# Nanobody edits against an XRE-family antidote protein

The target was a bacterial plasmid maintenance system antidote protein of the XRE family. Its site combined helices and loops, with nonpolar residues such as leucine and proline lying among aspartates and glutamate.

Target sequence: MLMHTPPHPAEVIREDILPELGLSVTEAAKQLGVSRVTLSRLLNGKAGISADMAIRLHKWLGDDSPSPESWLHQQADYDLWQAMQKNIPEVTPAYTASPA

Starting nanobody (VHH, 126 residues): EVQLVESGGGLVQPGGSLRLSCAASGRRFLIPEMAWYRQAPGKGRELVAGIKANGNTNYADSVKGRFTISRDNAKNTLYLQMNSLRPEDTAVYYCVARKLQILASPGLYVERVEYWGQGTLVTVSS

This is the structural model for those sequences.
């Protein structure tokens, strides 16, 4: 696993895709078939890419865009990296370590 | 890949009009910008007009007020209405599409790819 800080997967949508298309959040939400609030939360990092959203994003952006699986993979990498930056909860192993 | 097919060129008298068309291939591509360029004999290519998917346009000073660019986003079809044509407008006119692709390797990023048609000749002459 690379030790780079992955950006939130929606960053590419906010920083690159919407400006290139000249779309407001309201217009993009209409095209995606979601509420403006739903899309705004995603773009501001308040929500992750759900399976439903991953499907919508691929349909929205066409054949030269990540598959739904790829969007979800990017989200999982982000979530895992974020979790690893926090104190890991105490976990009791299910196995018993062998004495040396 | 995007394939671009121009049509509508021909011979026209000064002061006349022509309408150029450019059809992009039918695949589901994201094309945020399309444009017309022209190349007169012995000269370099120059921008004539551009249009973004949101409808924003830009024009070369030499054609402002005479030419109108438009696009049908549903069909990815680009048009150029050329009015009050002058001999100086004689050129091969090229359709250009600027495609956007989104890649995930290793992280998400955007790549821009440009496609050119073969051109259509416009001759303005008595």
């Amino acid at each position: 696993m690379l030790m780079h800080t992955p950006p939130h997967p929606a960053e590419v949508i906010r920083e690159d895709i919407l400006p290139e298309l000249g779309l407001s959040v309201t217009e993009a939400a209409k095209q995606l078939g979601v509420s403006r609030v739903t899309l705004s939360r995603l773009l501001n990092g308040k929500a992750g890419i759900s399976a439903d959203m991953a499907i919508r994003l691929h349909k929205w952006l066409g054949d030269d865009s990540p598959s739904p699986e790829s969007w979800l993979h990017q989200q999982a990498d982000y979530d895992l990296w974020q979790a690893m930056q926090k104190n890991i909860p105490e976990v009791t192993p299910a196995y018993t370590a062998s004495p040396a | 890949e995007v394939q671009l097919v121009e049509s509508g060129g021909g011979l026209v008298q000064p002061g006349g009009s022509l309408r150029l068309s450019c059809a992009a291939s039918g695949r589901r591509f994201l094309i945020p910008e399309m444009a017309w360029y022209r190349q007169a004999p012995g000269k370099g290519r120059e921008l004539v007009a551009g249009i973004k998917a949101n409808g924003n346009t830009n024009y070369a000073d030499s054609v402002k007020g005479r030419f109108t660019i438009s696009r049908d986003n549903a069909k990815n079809t680009l048009y150029l209405q050329m009015n009050s044509l002058r001999p100086e407008d004689t050129a091969v006119y090229y359709c250009v599409a600027r495609k956007l692709q989104i890649l995930a390797s290793p992280g998400l990023y955007v790549e821009r790819v440009e496609y050119w048609g073969q051109g259509t000749l416009v001759t303005v002459s008595s």

All structures and outcomes were computed rather than measured, so every binding effect is a prediction. Numbering runs sequentially along each chain, without an antibody scheme.

Initially, binder Leu30 in CDR1 rested on target Leu21. In CDR3, binder Ile102 and Leu108 covered a nonpolar surface around target Pro66, while binder Lys99 and Arg112 formed salt bridges with target Asp64 and Glu20, respectively. Each round edited the reference, meaning the best binder so far, and only improvements were carried forward.

## 1. p.Leu100Lys

In mutant p.Leu100Lys, predicted target binding was preserved. Lysine kept this CDR3 position against target Glu20, adding a backbone hydrogen bond to it and a salt bridge to target Asp16. Binder Arg28 meanwhile lost hydrogen bonds, which may have offset the gains.

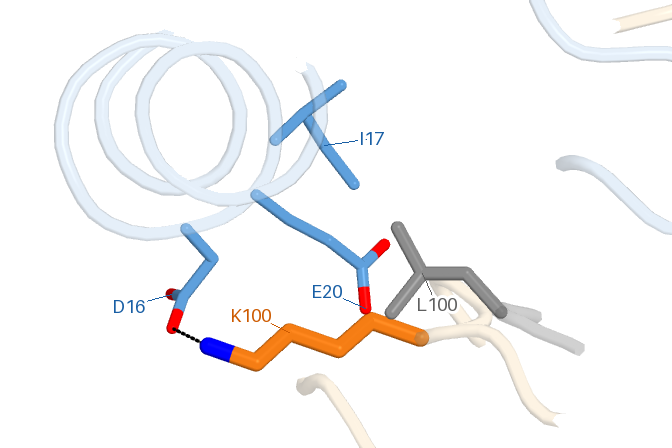
The p.Leu100Lys edit, with the old side chain gray, the new one orange, and target Asp16, Ile17 and Glu20 blue. The close-ups each come from a single predicted structure, whose polar contacts are dashed; the text counts only contacts that most of the models share.

## 2. p.Pro32Leu

Grafting p.Pro32Leu onto the reference loosened its predicted grip. The CDR1 proline had lain against target Glu20 and Leu21, whereas the variant could not be placed reliably. Leucine may have been too bulky there.

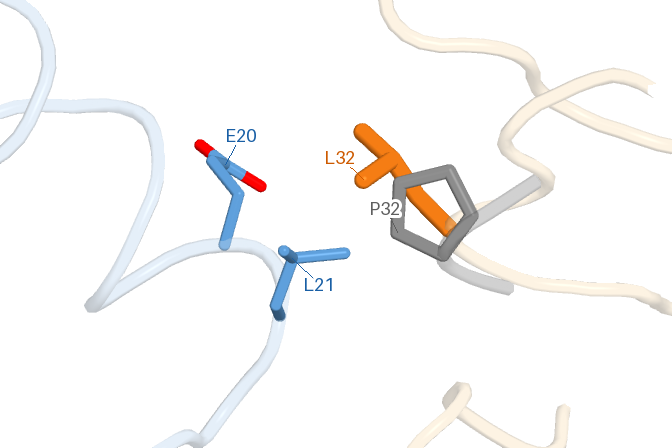
The p.Pro32Leu edit beside target Glu20 and Leu21.

## 3. p.Ala104Val

With p.Ala104Val, the binder's modelled hold was unchanged. The CDR3 alanine had only grazed target Ser70 and Gln74. The larger valine settled against target Pro66 and Gln74, without evident benefit.

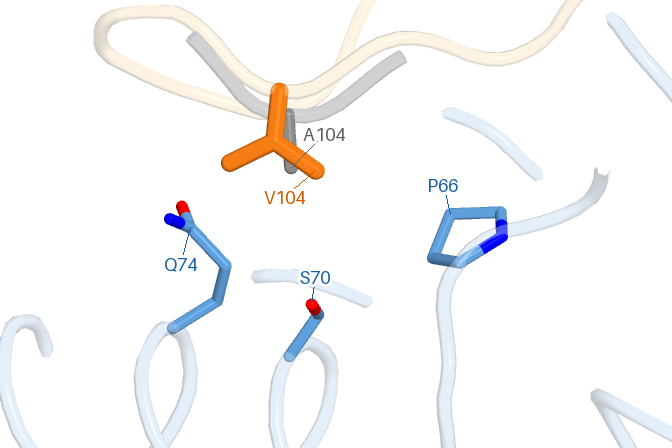
The p.Ala104Val edit with target Pro66, Ser70 and Gln74.

## 4. p.Leu30Asn

The p.Leu30Asn change seemed to hurt predicted binding badly. Leucine had made a nonpolar contact with target Leu21, and the variant yielded no dependable binding geometry. A polar amide of similar size was probably a poor partner for that surface.

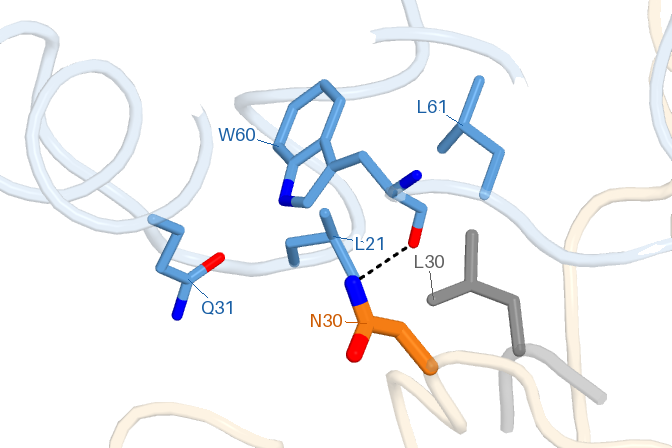
The p.Leu30Asn edit near target Leu21, Trp60 and Leu61.

## 5. p.Arg28Ser

The computed interaction between the target and the p.Arg28Ser variant was unaffected. The CDR1 arginine had formed a salt bridge with target Asp63 and hydrogen bonds to the target backbone at Lys59 and Asp63. Serine merely brushed this loop, suggesting that those bonds contributed little net stability.

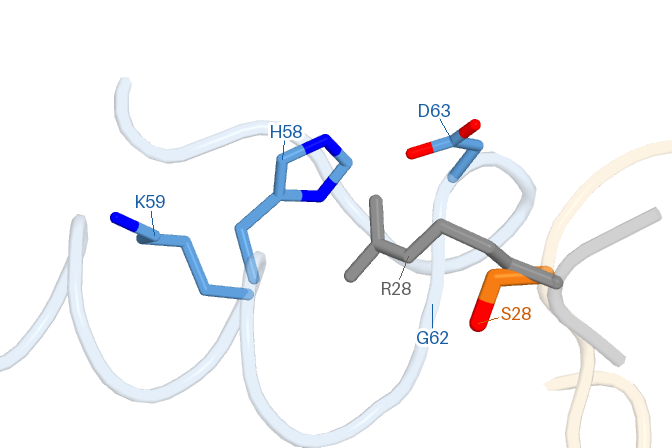
The p.Arg28Ser edit with target Lys59, Gly62 and Asp63.

## 6. p.Arg28His/p.Gly107Tyr

Relative to the reference, p.Arg28His/p.Gly107Tyr made a better predicted binder, which became the new reference. Histidine gave up the salt bridge but still touched target Gly62 and kept the backbone hydrogen bond with target Asp63. In CDR3, glycine had scarcely reached target Gln74, whereas tyrosine lay against target Pro6 and Pro7. Aromatic rings pack well on prolines, a plausible source of the gain, although neither edit was tested alone.

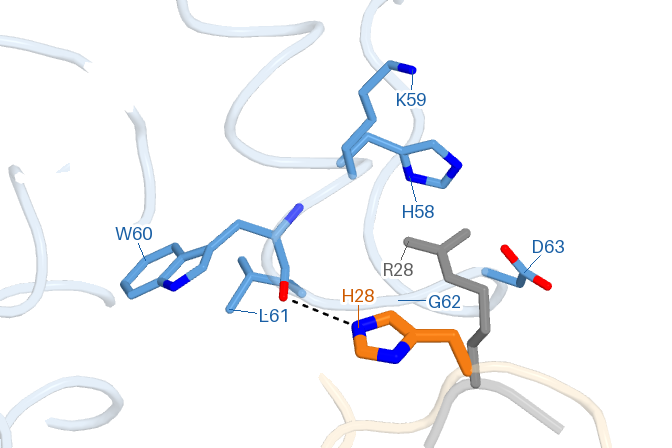
The p.Arg28His edit with target residues His58 through Asp63.

## 7. p.His28Thr

Mutant p.His28Thr retained the reference's predicted binding. Threonine abandoned histidine's contacts with target Gly62 and Asp63 and found no lasting replacement, while binder Phe29 shifted from target Asp64 to Gly62. Position 28 again appeared tolerant.

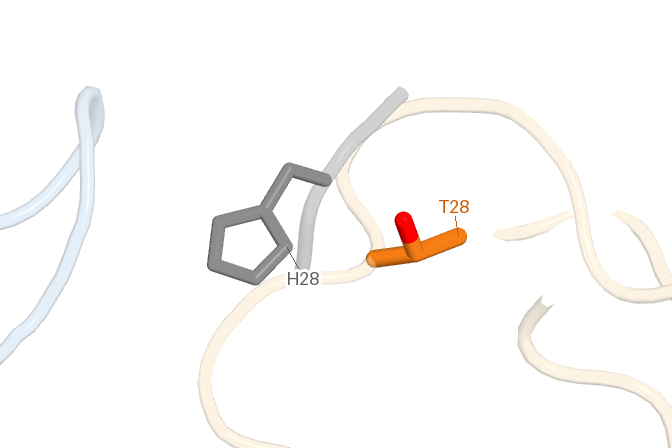
The p.His28Thr edit, with the old binder laid onto the new pose and no target residue near enough to draw.

## 8. p.Phe29Val/p.Val110Glu

Introducing p.Phe29Val/p.Val110Glu greatly loosened the reference's modelled grip. Binder Phe29 in CDR1 had touched target Asp64, and binder Val110 in CDR3 had touched target Asp16. The variant's placement was uncertain. Repulsion between the new glutamate and target Asp16 was a plausible cause, but the edits were not separated.

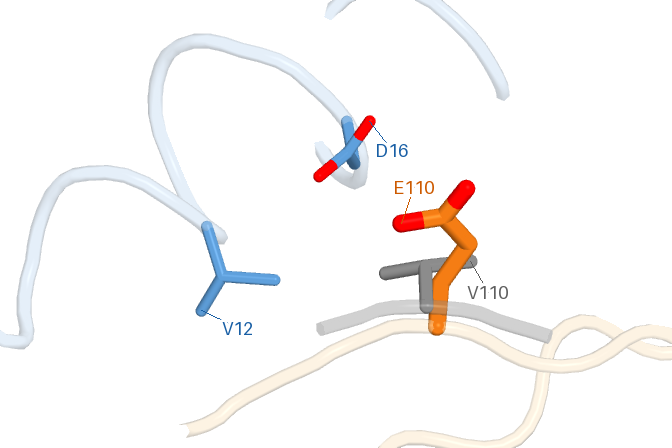
The p.Val110Glu edit beside target Val12 and Asp16.

## 9. p.Leu30Ser

With p.Leu30Ser, the predicted hold loosened sharply. Leucine had rested on target Leu21, and no trustworthy complex emerged with serine. Together with the asparagine result, this suggested that position 30 needed a nonpolar side chain.

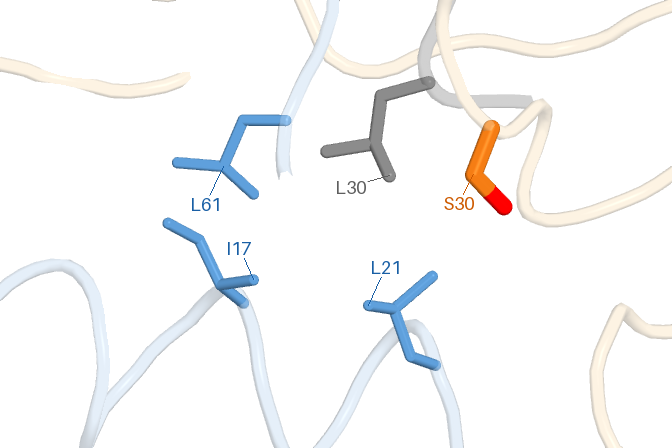
The p.Leu30Ser variant laid onto the earlier design's pose, with target Ile17, Leu21 and Leu61.

## 10. p.Phe29Tyr

The p.Phe29Tyr change seemed to do nothing to computed binding. Both rings leaned on target Asp64, and the added hydroxyl found no hydrogen-bond partner on the target.

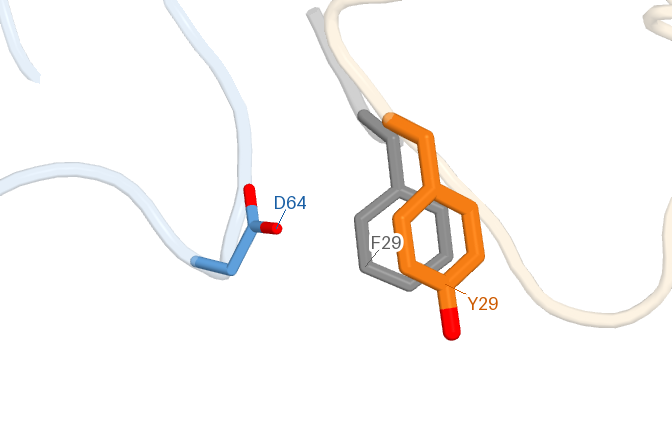
The p.Phe29Tyr edit beside target Asp64.

## 11. p.Arg27His/p.Leu30Val

The modelled interaction of the p.Arg27His/p.Leu30Val variant with the target was essentially unaffected. In CDR1, arginine had only skimmed target Asp63, and histidine made no persistent contact. Valine kept the contact with target Leu21 and also met target Leu61, consistent with nonpolar character mattering more than exact shape at position 30.

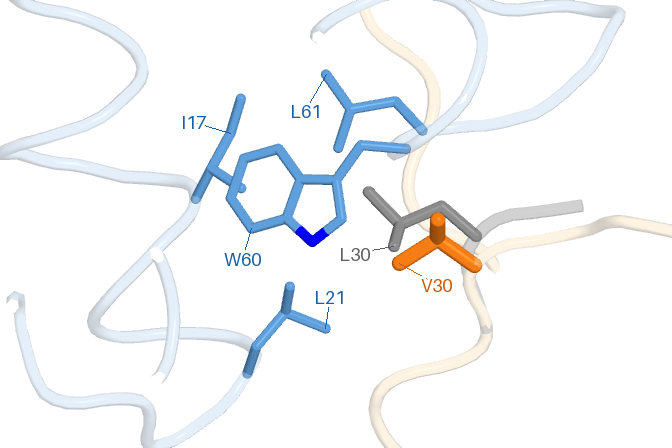
The p.Leu30Val edit among target Ile17, Leu21, Trp60 and Leu61.

## 12. p.His28Arg/p.Tyr107Ile

Compared with the reference, p.His28Arg/p.Tyr107Ile made a poorer predicted binder. Arginine recovered its salt bridge to target Asp63, but isoleucine reached only target Pro7, where tyrosine had also covered Pro6. Given the tolerance of position 28, loss of the broad ring was the likelier cause, though it was not isolated.

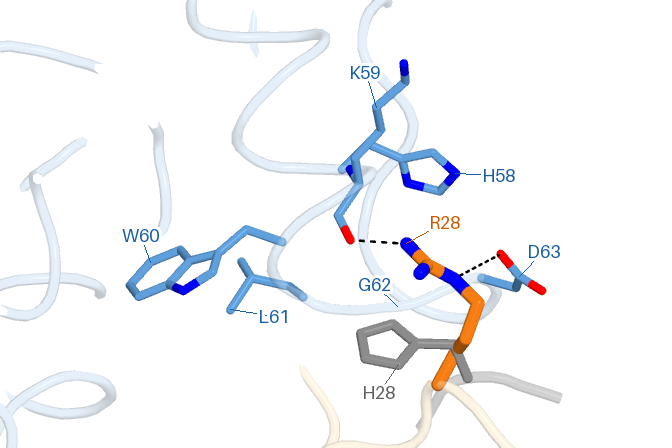
The p.His28Arg edit with target residues His58 through Asp63.

## 13. p.His28Thr/p.Phe29Gly

In mutant p.His28Thr/p.Phe29Gly, expected binding was preserved. Both positions largely withdrew from the target loop spanning Gly62 to Asp64. Binder Arg27 gained a salt bridge to target Asp64, possibly compensating. The ring at position 29 appeared dispensable in this setting.

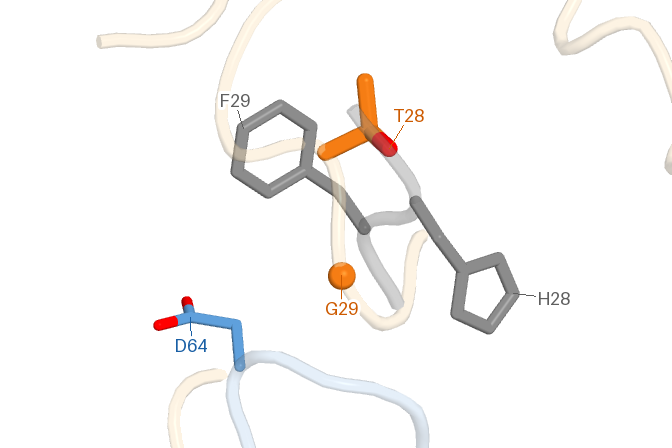
The p.His28Thr/p.Phe29Gly edits near target Asp64, with the old binder laid onto the new pose.

## 14. p.Pro32Ser/p.Leu108Ile

Grafting p.Pro32Ser/p.Leu108Ile onto the reference improved its predicted grip, and both edits were carried forward. Serine, small like proline, stayed against target Glu20. Isoleucine retained leucine's nonpolar contacts with target Val12, Pro66 and Trp71, left target Pro9, and exchanged packing against target Gln74 for a backbone hydrogen bond. Binder Ala53 and Leu100 also closed onto target Leu21. The interface may have settled into a better fit, but neither edit could be credited alone.

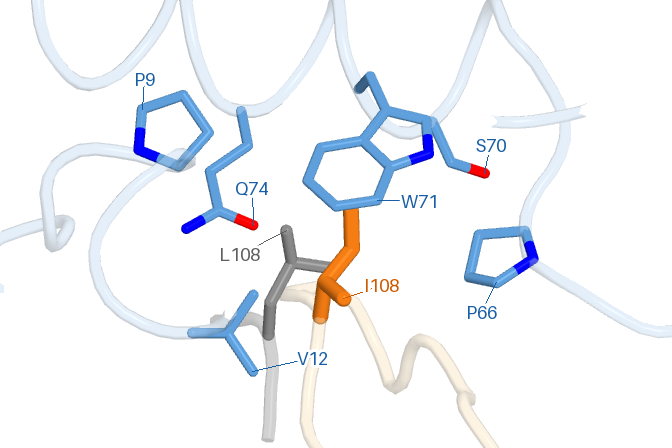
The p.Leu108Ile edit among target Pro9, Val12, Pro66, Trp71 and Gln74.

## 15. p.Leu100Ile/p.Val110Asp

With p.Leu100Ile/p.Val110Asp, the computed hold became far looser. Isoleucine stayed against target Glu20 but lost target Leu21, as did binder Leu30. Aspartate replaced neutral valine with a negative charge close to target Asp16. Repulsion would fit both this result and round 8, although each included a second edit.

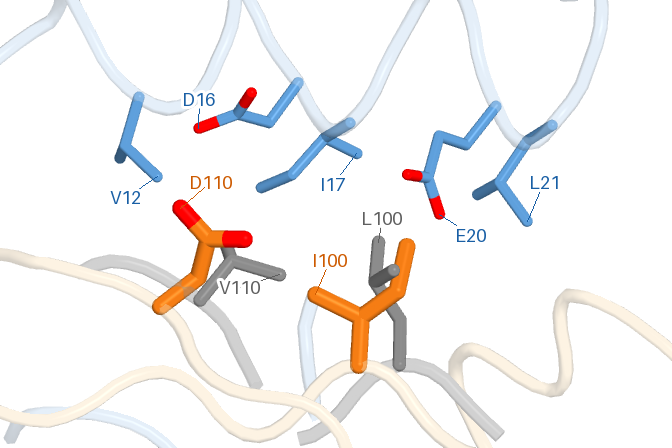
The p.Leu100Ile/p.Val110Asp edits with target Val12, Asp16, Glu20 and Leu21.

## 16. p.Lys99Arg

The p.Lys99Arg change seemed to help predicted binding greatly, and the variant became the reference. Arginine kept lysine's salt bridge to target Asp64, and binder Arg27 now also paired with that aspartate. Arginine's flat guanidinium group offers more hydrogen-bonding arrangements than lysine's amine, which may have let CDR3 and CDR1 engage the same acid together.

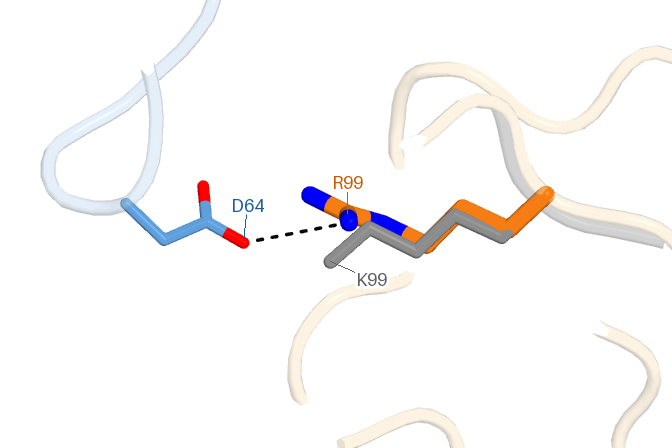
The p.Lys99Arg edit beside target Asp64.

## 17. p.Leu103Tyr

The predicted interaction between the target and the p.Leu103Tyr variant suffered severely. Both CDR3 side chains made only glancing contact with target Pro66, so direct contacts did not explain the loss. Binder Arg27 and Phe29 lost packing against target Asp64 and Gly62, respectively, hinting at an indirect effect on loop position.

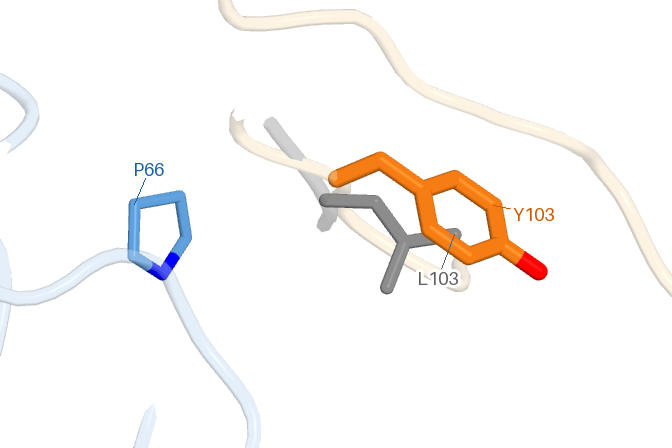
The p.Leu103Tyr edit near target Pro66.

## 18. p.Ala53Ile/p.Tyr107Ile

Relative to the reference, p.Ala53Ile/p.Tyr107Ile made a far poorer predicted binder. In CDR2, isoleucine touched target Leu21 as alanine had. Binder Tyr107 by now spanned target Pro6, Pro7, Gln74 and Asp77, hydrogen-bonding to the last, whereas its replacement retained only Pro7. Binder Arg27 also lost its salt bridge. Removing the ring and hydroxyl probably contributed, echoing round 12, but added bulk at position 53 could also have mattered.

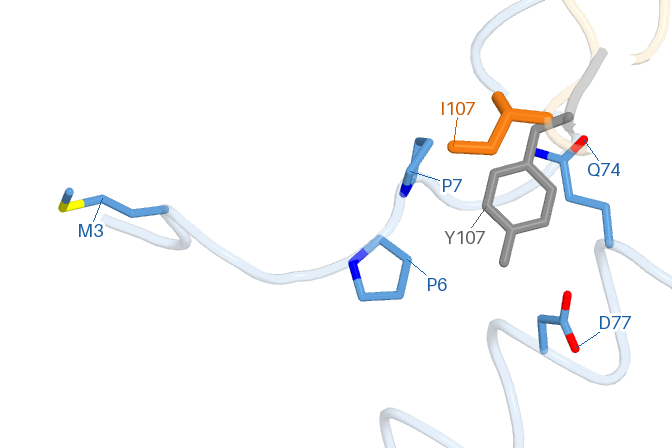
The p.Tyr107Ile edit with target Pro6, Pro7, Gln74 and Asp77.

## 19. p.Phe29Tyr/p.Leu100Tyr

In mutant p.Phe29Tyr/p.Leu100Tyr, modelled binding was greatly diminished. Binder position 29 lost contact with target Gly62, while position 100 kept target Glu20 but lost Leu21. Because p.Phe29Tyr alone had been neutral in an earlier reference, the bulky ring at position 100 was the more likely cause.

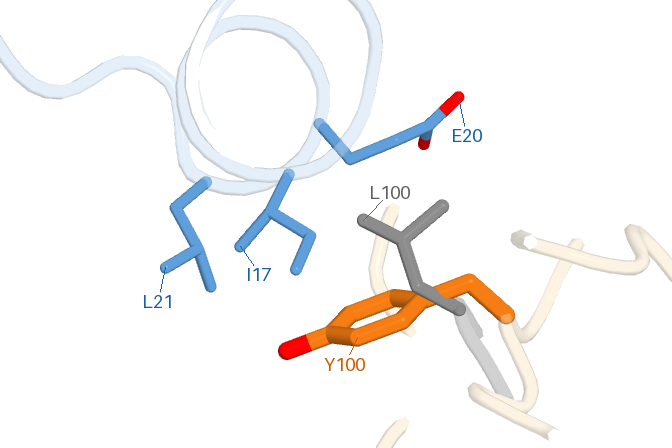
The p.Leu100Tyr edit beside target Ile17, Glu20 and Leu21.

## Final design and target preferences

The best design came from round 16 and carried p.Arg28His/p.Pro32Ser/p.Lys99Arg/p.Gly107Tyr/p.Leu108Ile. It was predicted to bind far better than the starting nanobody, and its interface was modelled with confidence.

Final sequence: EVQLVESGGGLVQPGGSLRLSCAASGRHFLISEMAWYRQAPGKGRELVAGIKANGNTNYADSVKGRFTISRDNAKNTLYLQMNSLRPEDTAVYYCVARRLQILASPYIYVERVEYWGQGTLVTVSS

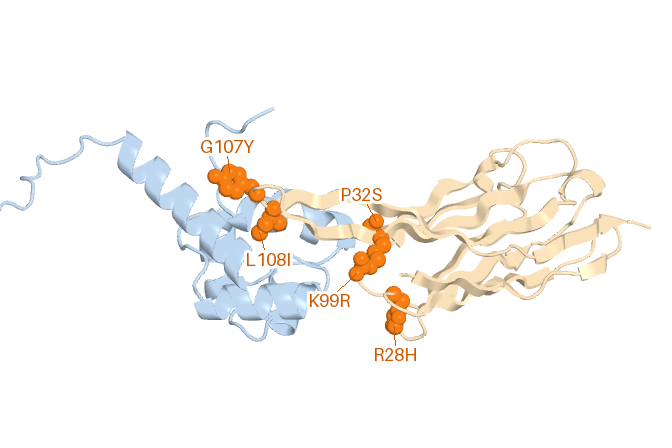
The whole final complex, with the target pale blue, the binder pale orange, and side chains that differ from the start as orange spheres.

The predictions favored an aliphatic core: leucine or valine at binder position 30 against target Leu21 and Leu61, binder Ile108 against target Val12, Pro66 and Trp71, and the unedited binder Ile102 against target Ile17, Leu61 and Pro66. Around it, they favored arginine at binder position 99 facing target Asp64, the only gain traced to a single edit, and tyrosine at binder position 107 reaching target Pro6, Pro7 and Asp77. Binder Arg27 and Arg112 supplied further positive charge opposite the target's acids.

Elsewhere on the binder, the models favored a small residue at 32, leucine or lysine at 100 and neutral valine at 110, while position 28 was permissive. They disfavored polar residues at 30, leucine at 32 and tyrosine at 103. On the evidence of paired edits only, they also argued against acids at 110, isoleucine at 107 and tyrosine at 100.